A proline in a short loop between two strands, with a serine beside it, was the landmark of this site on primosomal replication protein N from Betaproteobacteria. The design set against it was an 85-residue minibinder. All structures and binding effects described here were computed, and none was measured.

Target sequence: MSTNKVDLFATITAKEVLRYSPSGMPVLKFSVEHGSEQMEAKNQRRVMLNLDCVVLGDKAVELDQIEVGQTLSLCGFLMNKGVRSKWPVFNVQGFDKN

Starting binder: MRAKAKALSLARRFLEATKRNGPEFPGPDPDEFVRALEEVVRELERAESKEEIIEVFRKYKEKMSHDIEFYMTMKYWIKQIKKVN

Here is the predicted structure of the unmutated complex.
């Protein structure tokens, strides 16, 4: 079994409206920005990442109460947005405030 | 009794919406999704207790664990049904 686990320190840049799927499950789509400096072959490199995220269930209701501009520690996994899409979405399973 | 009515309402609404529009987070096999959800409805129709309803959801949560929307929906529905008197 392979690993697909992502931990990311990131700032919320946008939130869609909290909604409920036809199943009744809460769904929140949001966007984050991550910036860091990484060492690559003895050079310091500025890394910028913009990432679309989704969170489901009770965690969606909780995250909806956090304002755009807040920085969070996020954990979850990556998947394609849909069967025909090559674009990733970060499926957030948990988060903590800094 | 009340648990059964709620569970059937949730499952039937979701099945109808899924047949019309497809799953919100489509996996590789949307026909499997629909068939599994139809099976859930049929098993709920036969359930005679809150415990049996929860067992149906647990069964399909594991059977469909490869489809995140299905898995999370079963998990969410278990929580909702546990709240019913």
């Amino acid at each position: 079994m392979s690993t697909n686990k992502v931990d990311l320190f990131a700032t919320i840049t946008a939130k869609e409206v909290l909604r409920y799927s036809p199943s009744g499950m809460p769904v929140l789509k949001f966007s984050v920005e991550h910036g860091s400096e990484q060492m690559e072959a003895k050079n310091q490199r500025r890394v910028m990442l913009n990432l679309d995220c989704v969170v489901l269930g009770d965690k969606a209701v909780e995250l909806d109460q956090i304002e755009v501009g807040q920085t969070l520690s996020l954990c979850g996994f990556l998947m394609n947005k849909g069967v025909r899409s090559k674009w990733p979405v970060f499926n957030v399973q948990g988060f903590d405030k800094n | 009794m009340r648990a059964k009515a709620k569970a059937l309402s949730l499952a039937r609404r979701f099945l109808e919406a899924t047949k019309r529009n497809g799953p919100e987070f489509p996996g590789p096999d949307p026909d499997e999704f629909v068939r599994a959800l139809e099976e859930v409805v049929r098993e709920l129709e036969r359930a005679e207790s809150k415990e049996e309803i929860i067992e149906v959801f647990r069964k399909y949560k594991e059977k469909m664990s490869h489809d995140i929307e299905f898995y999370m929906t079963m998990k969410y529905w278990i929580k909702q049904i546990k709240k019913v008197n």

In the starting model, binder helices 1 and 4 met that loop, target Pro22 and Ser23, while a binder loop and helix 4 reached the neighbouring strands. Each variant was compared with the reference, meaning the best design so far, and its substitutions were carried forward only if it became the new reference.

The first variant changed binder Phe14 to His and Glu24 to Asp. Phe14, in helix 1, had rested against target Pro22 and Ser23, and Glu24, in the binder loop, had formed a salt bridge with target Arg19. I'd call the pair a heavy loser for predicted binding. No reliable pose emerged. A more polar ring and a shorter acid could each have contributed.

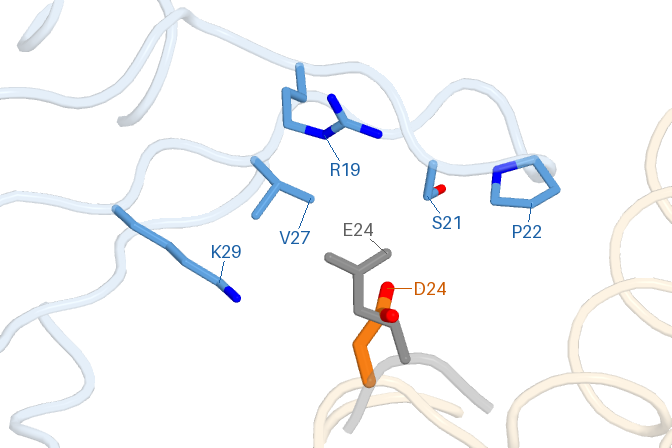
Binder Glu24 to Asp near target Arg19, Ser21 and Pro22, with the old side chain gray, the new one orange and target residues blue. Each close-up shows one of several predicted models, with close polar atoms joined by dashes; some don't hold up in repeat predictions, and the text doesn't count them.

Binder Leu10 to Met altered a helix 1 residue that only grazed target Ser23. Computed binding was on par with that of the reference, which stayed in place. Methionine found no steady contact, suggesting that this exchange of greasy side chains lay too far out to matter.

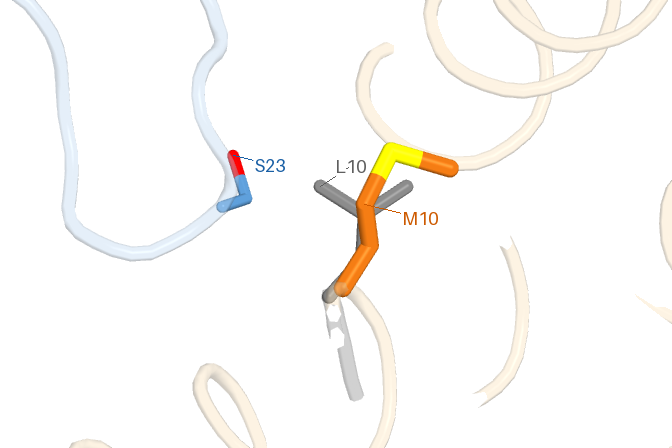
Binder Leu10 to Met beside target Ser23.

Binder Glu24 to Asn replaced the partner of target Arg19 with a shorter, neutral amide. The target was predicted to find this a looser partner. Asn24 merely brushed target Ser21 and Pro22. Elsewhere, binder Pro26 gained contact with target Lys81, and binder Thr73 left target Ser23. Losing the charge pair was the likely cost.

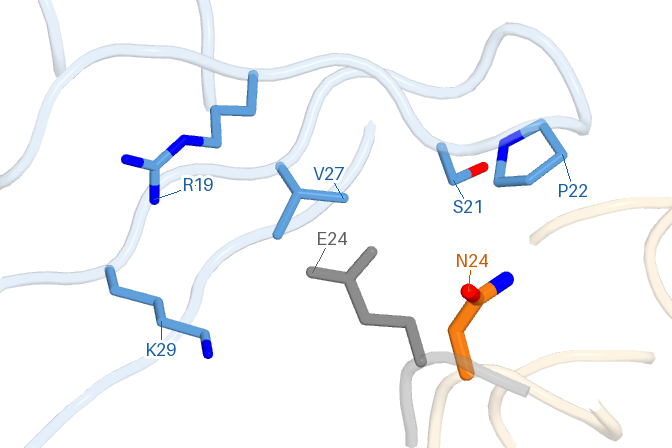
Binder Glu24 to Asn near target Arg19, Ser21 and Pro22.

Binder Glu24 to His came with Glu69 to Phe. The first glutamate had paired with target Arg19, while the second, in helix 4, had hardly reached target Met25. I'd call this variant a loser in the prediction. His24 lay against target Ser21 and Pro22, and Phe69 against Met25, but the added packing apparently did not repay the missing salt bridge.

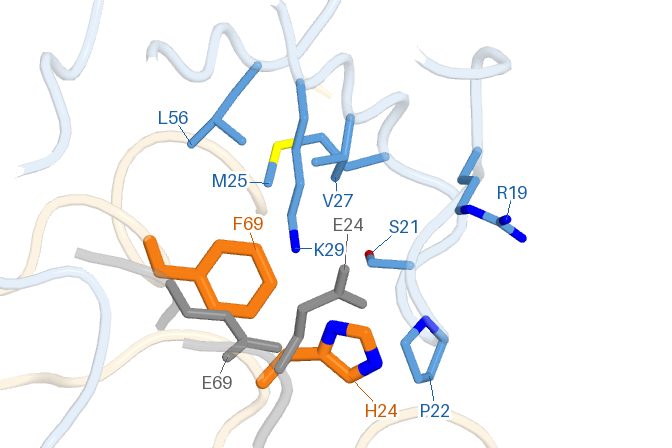
Binder Glu24 to His and Glu69 to Phe, with target Arg19, Ser21, Pro22 and Met25.

Binder Met72 to Glu put a charge where helix 4 leaned on target Met25 and Leu56. Modelled binding was about level with the reference, and the substitution was not adopted. Glutamate touched the same two residues, probably because its methylene groups could stand in for part of methionine's chain.

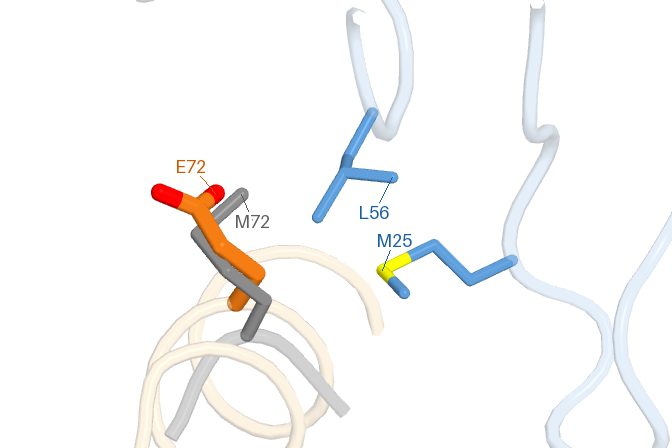
Binder Met72 to Glu beside target Met25 and Leu56.

Binder Phe25 to Gln changed a loop residue that had covered target Val27 and Leu56. The result was expected to hold the target more loosely. Gln25 only skimmed target Val54, Leu56 and Asn91, although binder Glu24 gained contact with target Pro22. A flexible amide was presumably a poor cover for this hydrophobic strand surface.

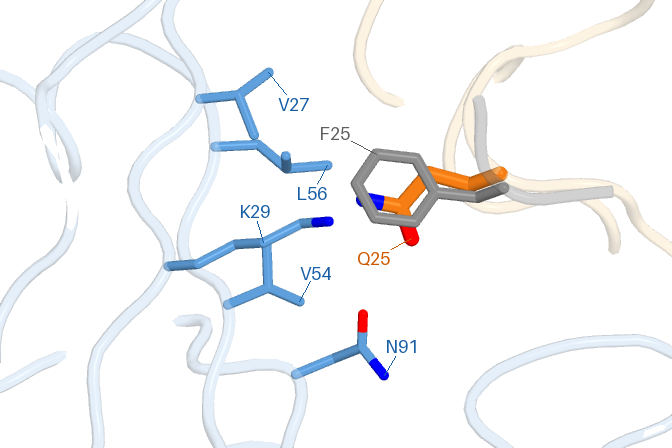
Binder Phe25 to Gln among target Val27, Val54, Leu56 and Asn91.

Binder Leu10 to Arg was combined with Ile68 to Lys. Leu10 had scarcely met target Ser23, whereas Ile68, in helix 4, had sat against target Phe77. I'd call the combination a predicted loser. Arg10 just brushed target Pro22 and Ser23, and Lys68 held no stable contact. Lost hydrophobic packing on Phe77 was a plausible cause, though neither substitution was tested alone.

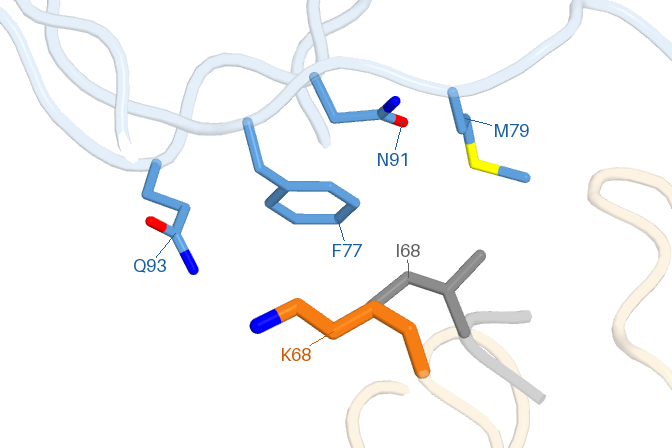
Binder Ile68 to Lys near target Phe77, Met79 and Asn91.

Binder Tyr76 to Val shrank a helix 4 residue that had spanned target Gly24, Met25 and Pro26. Computed binding was weaker than that of the reference. Val76 kept only Met25, and binder Ala17 left target Pro22. Binder Phe25 and Ile68 picked up target Met25 and Leu56 respectively, and binder Thr73 hydrogen-bonded to target Ser23. These adjustments seemingly could not replace the broad face of the ring.

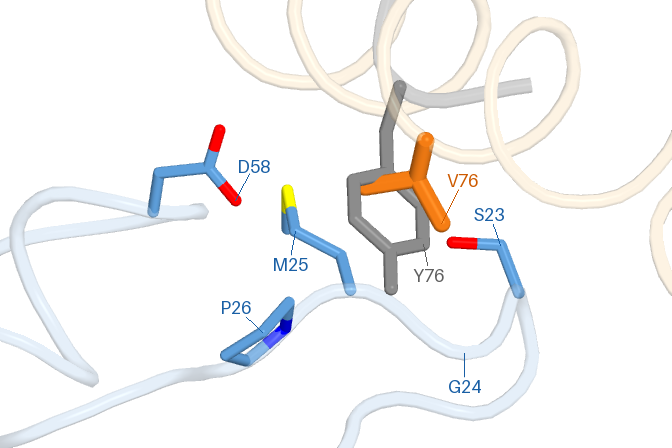
Binder Tyr76 to Val beside target Gly24, Met25 and Pro26.

Binder Ile68 to Val and Lys79 to Ser shortened two helix 4 side chains, one touching target Phe77 and the other forming a salt bridge with target Asp58. I'd call this pair a winner for predicted binding, and it became the reference. Val68 still met Phe77, and Ser79 hydrogen-bonded to Asp58. Serine has less flexibility to lose on binding than lysine, and valine may have fitted more easily, but the credit could not be divided.

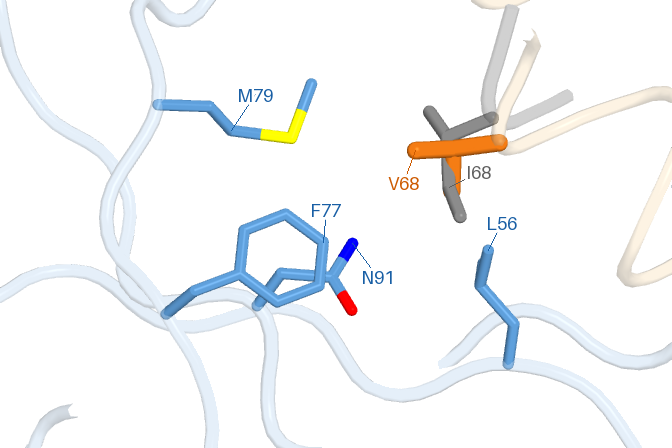
Binder Ile68 to Val among target Leu56, Phe77 and Met79.

On that background, binder Phe14 to Asn removed the ring lying against target Pro22 and Ser23. Predicted binding was far weaker than that of the reference, and the binder could not be placed with confidence. Aromatic faces stack well on proline rings, an interaction that a small amide probably could not replace.

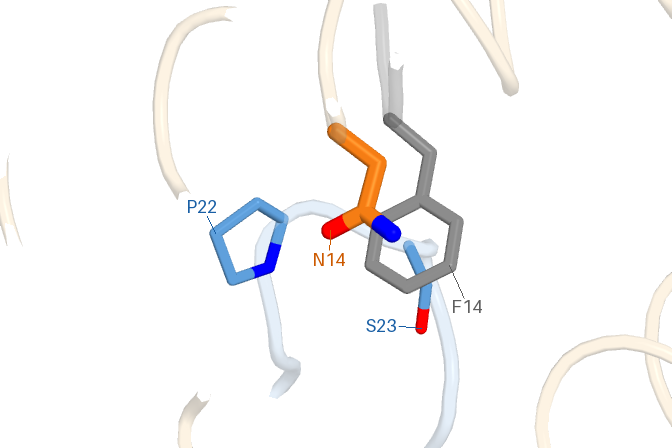
Binder Phe14 to Asn beside target Pro22 and Ser23.

Binder Glu24 to Lys reversed the charge facing target Arg19. In the model, the target found this a looser partner. Lys24 made only glancing contact with target Ser21 and Pro22, while binder Tyr76 gained a hydrogen bond to the backbone of target Gly24. The missing salt bridge again offered the simplest explanation.

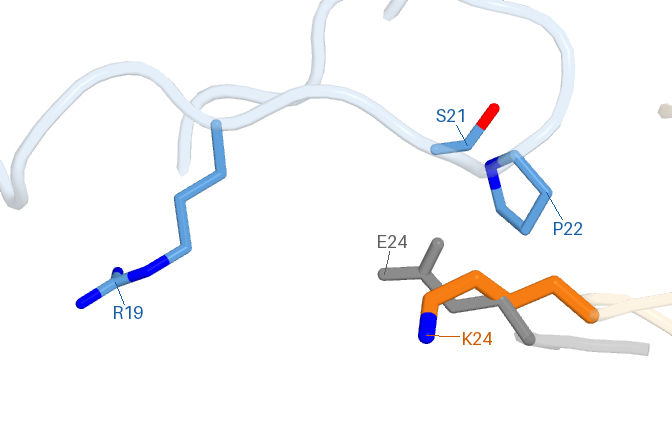
Binder Glu24 to Lys near target Arg19, Ser21 and Pro22.

Binder Met72 to Glu, at the contact with target Met25 and Leu56, then recurred with Val68 and Ser79 present. I'd call it a predicted winner here, and it joined them in the reference. Glu72 kept both contacts, and binder Pro26, in the loop, now settled against target Met79, Gly82 and Val83. A small shift in docking may have brought that loop closer, but the local contacts did not explain why the background mattered.

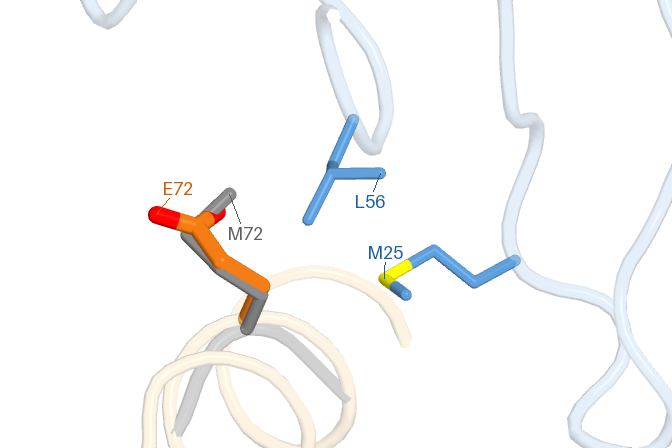
Binder Met72 to Glu with target Met25 and Leu56.

Binder Phe14 to Leu and Val68 to Phe exchanged the residues facing target Pro22 and Ser23, and target Phe77 and Met79, respectively. Modelled binding fell far below that of the reference. Leu14 kept its neighbours, Phe68 met target Leu56, Phe77 and Asn91, and binder Tyr76 hydrogen-bonded to the target Gly24 backbone. However, binder Pro26 lost target Met79. Bulk at 68 may have displaced the binder loop, or leucine may have suited the target proline less well.

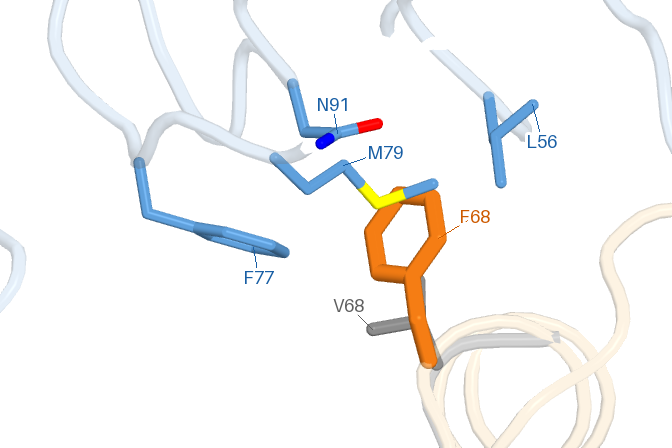
Binder Val68 to Phe among target Leu56, Phe77, Met79 and Asn91.

Binder Ala17 to Tyr enlarged a helix 1 residue touching target Pro22. The target was predicted to find it an essentially unchanged partner, so alanine stayed. Tyr17 also met only Pro22, suggesting room for a ring but little for it to gain.

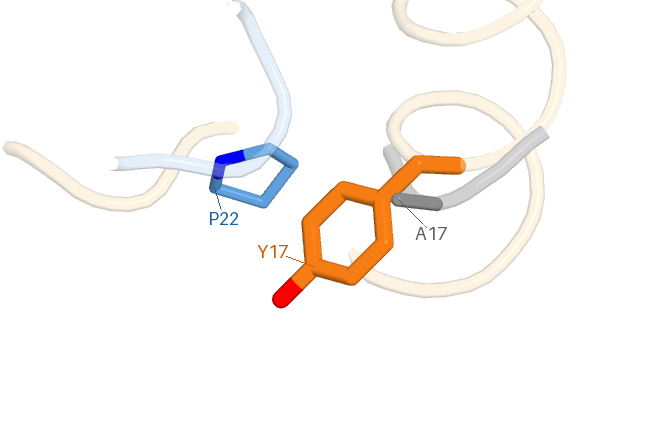
Binder Ala17 to Tyr beside target Pro22.

Binder Glu24 to Tyr and Glu72 to Leu removed two acids, one paired with target Arg19 and one lying on target Met25 and Leu56. I'd call this a severe loser for computed binding. No trustworthy pose remained to inspect. Losing the salt bridge probably hurt, as before, but leucine's share was unknown.

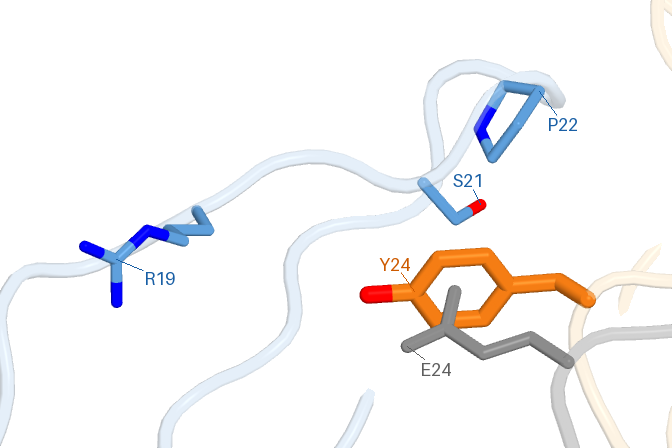
Binder Glu24 to Tyr near target Arg19, Ser21 and Pro22.

Binder Leu10 to Tyr, at the fringe of target Ser23, accompanied binder Ser79 to Arg, at the hydrogen bond to target Asp58. Predicted binding was much weaker than that of the reference. Tyr10 remained marginal, and Arg79 formed a salt bridge with Asp58. Binder Pro26 lost target Met79 and Gly82, while binder Tyr76 lost its packing against Asp58 and gained a hydrogen bond to the target Gly24 backbone. Accommodating the long arginine may have shifted the binder, although tyrosine could not be excluded.

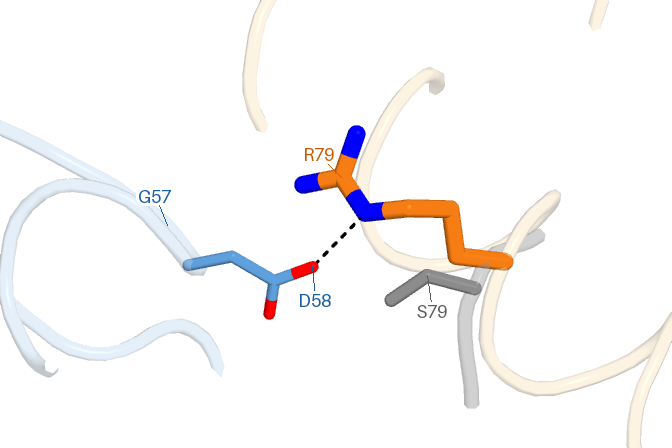
Binder Ser79 to Arg beside target Gly57 and Asp58.

Binder Phe14 to Tyr was paired with Phe25 to Ile. The first ring had met target Pro22 and Ser23, and the second target Val27, Val54 and Leu56. The model made this a far looser partner for the target. Tyr14 kept its contacts, but Ile25 only grazed target Leu56, Met79 and Asn91, and binder Pro26 lost target Met79, Gly82 and Val83. Hydrophobicity alone seemed insufficient to seat the binder loop.

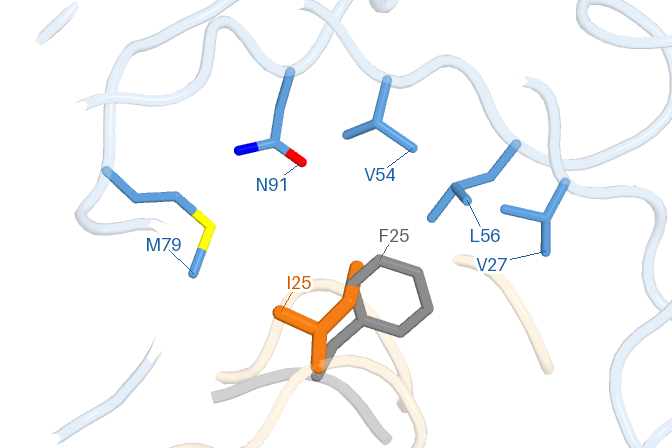
Binder Phe25 to Ile among target Val27, Val54, Leu56 and Met79.

Binder Phe14 to Tyr alone added a hydroxyl to the ring on target Pro22 and Ser23. I'd call it a predicted loser. Both contacts survived, but binder Pro26 lost target Met79 and Gly82, so the hydroxyl may have nudged the whole pose. The milder loss implied that Ile25 had added to the damage in the preceding pair.

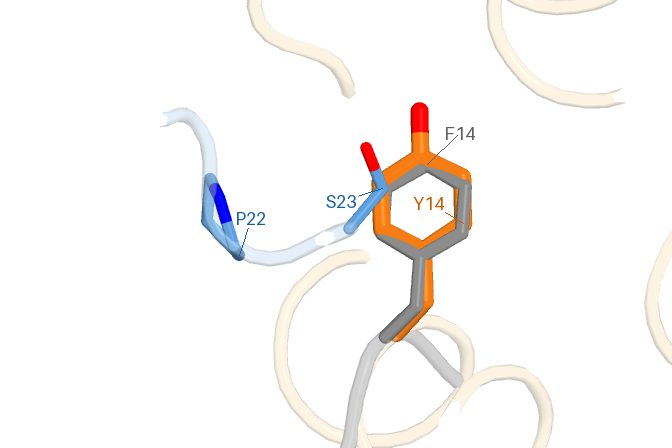
Binder Phe14 to Tyr beside target Pro22 and Ser23.

Binder Thr73 to Gln lengthened a helix 4 residue tucked against target Ser23. Computed binding was far weaker than that of the reference. With no dependable pose, contacts could not explain the result, though glutamine may have been too long for the space.

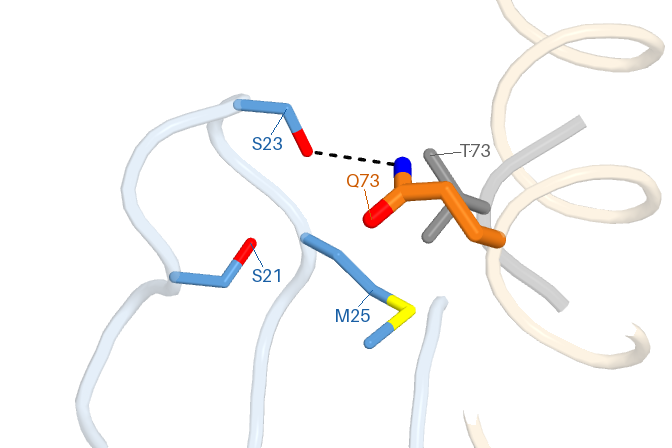
Binder Thr73 to Gln near target Ser21, Ser23 and Met25.

The best design overall carried Ile68 to Val, Met72 to Glu and Lys79 to Ser. It was predicted to bind far better than the starting design, and its interface was modelled with confidence.

Final binder: MRAKAKALSLARRFLEATKRNGPEFPGPDPDEFVRALEEVVRELERAESKEEIIEVFRKYKEKMSHDVEFYETMKYWISQIKKVN

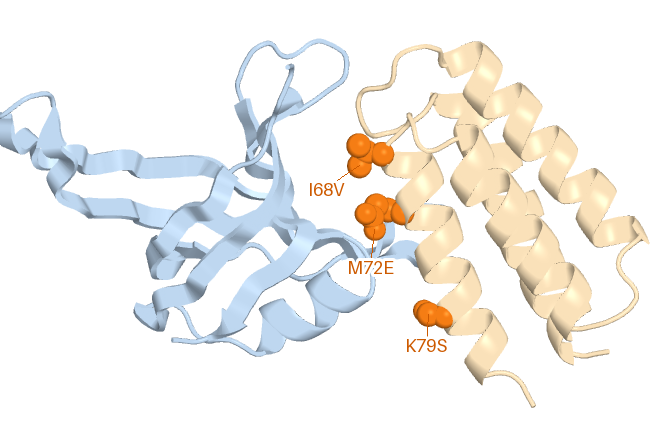
The whole final complex, with the target pale blue, the binder pale orange and the side chains that differ from the start as orange spheres.

Around target Pro22 and Ser23, the predictions favored phenylalanine at binder position 14 over asparagine or even tyrosine, and compact threonine at 73 over glutamine. Binder Trp77, never varied, hydrogen-bonded to the target Ser23 backbone. In the binder loop, they favored glutamate at 24 to pair with target Arg19, and phenylalanine at 25 to cover target Val27, Val54 and Leu56. The best pose also laid binder Pro26 against target Met79 and the loop from Lys81 to Val83.

Along binder helix 4, the predictions favored a broad tyrosine at 76 across target Gly24 to Pro26. They also favored a small hydrophobic valine at 68 against target Phe77 together with a short hydrogen-bonding serine at 79 for target Asp58 and, with that pair present, glutamate at 72 on target Met25 and Leu56. They argued against removing the acid at 24 or trading away the rings at 14, 25 and 76. Variants with bulk or charge at 68, or arginine at 79, also fared poorly, although each carried another substitution that may have shared the blame.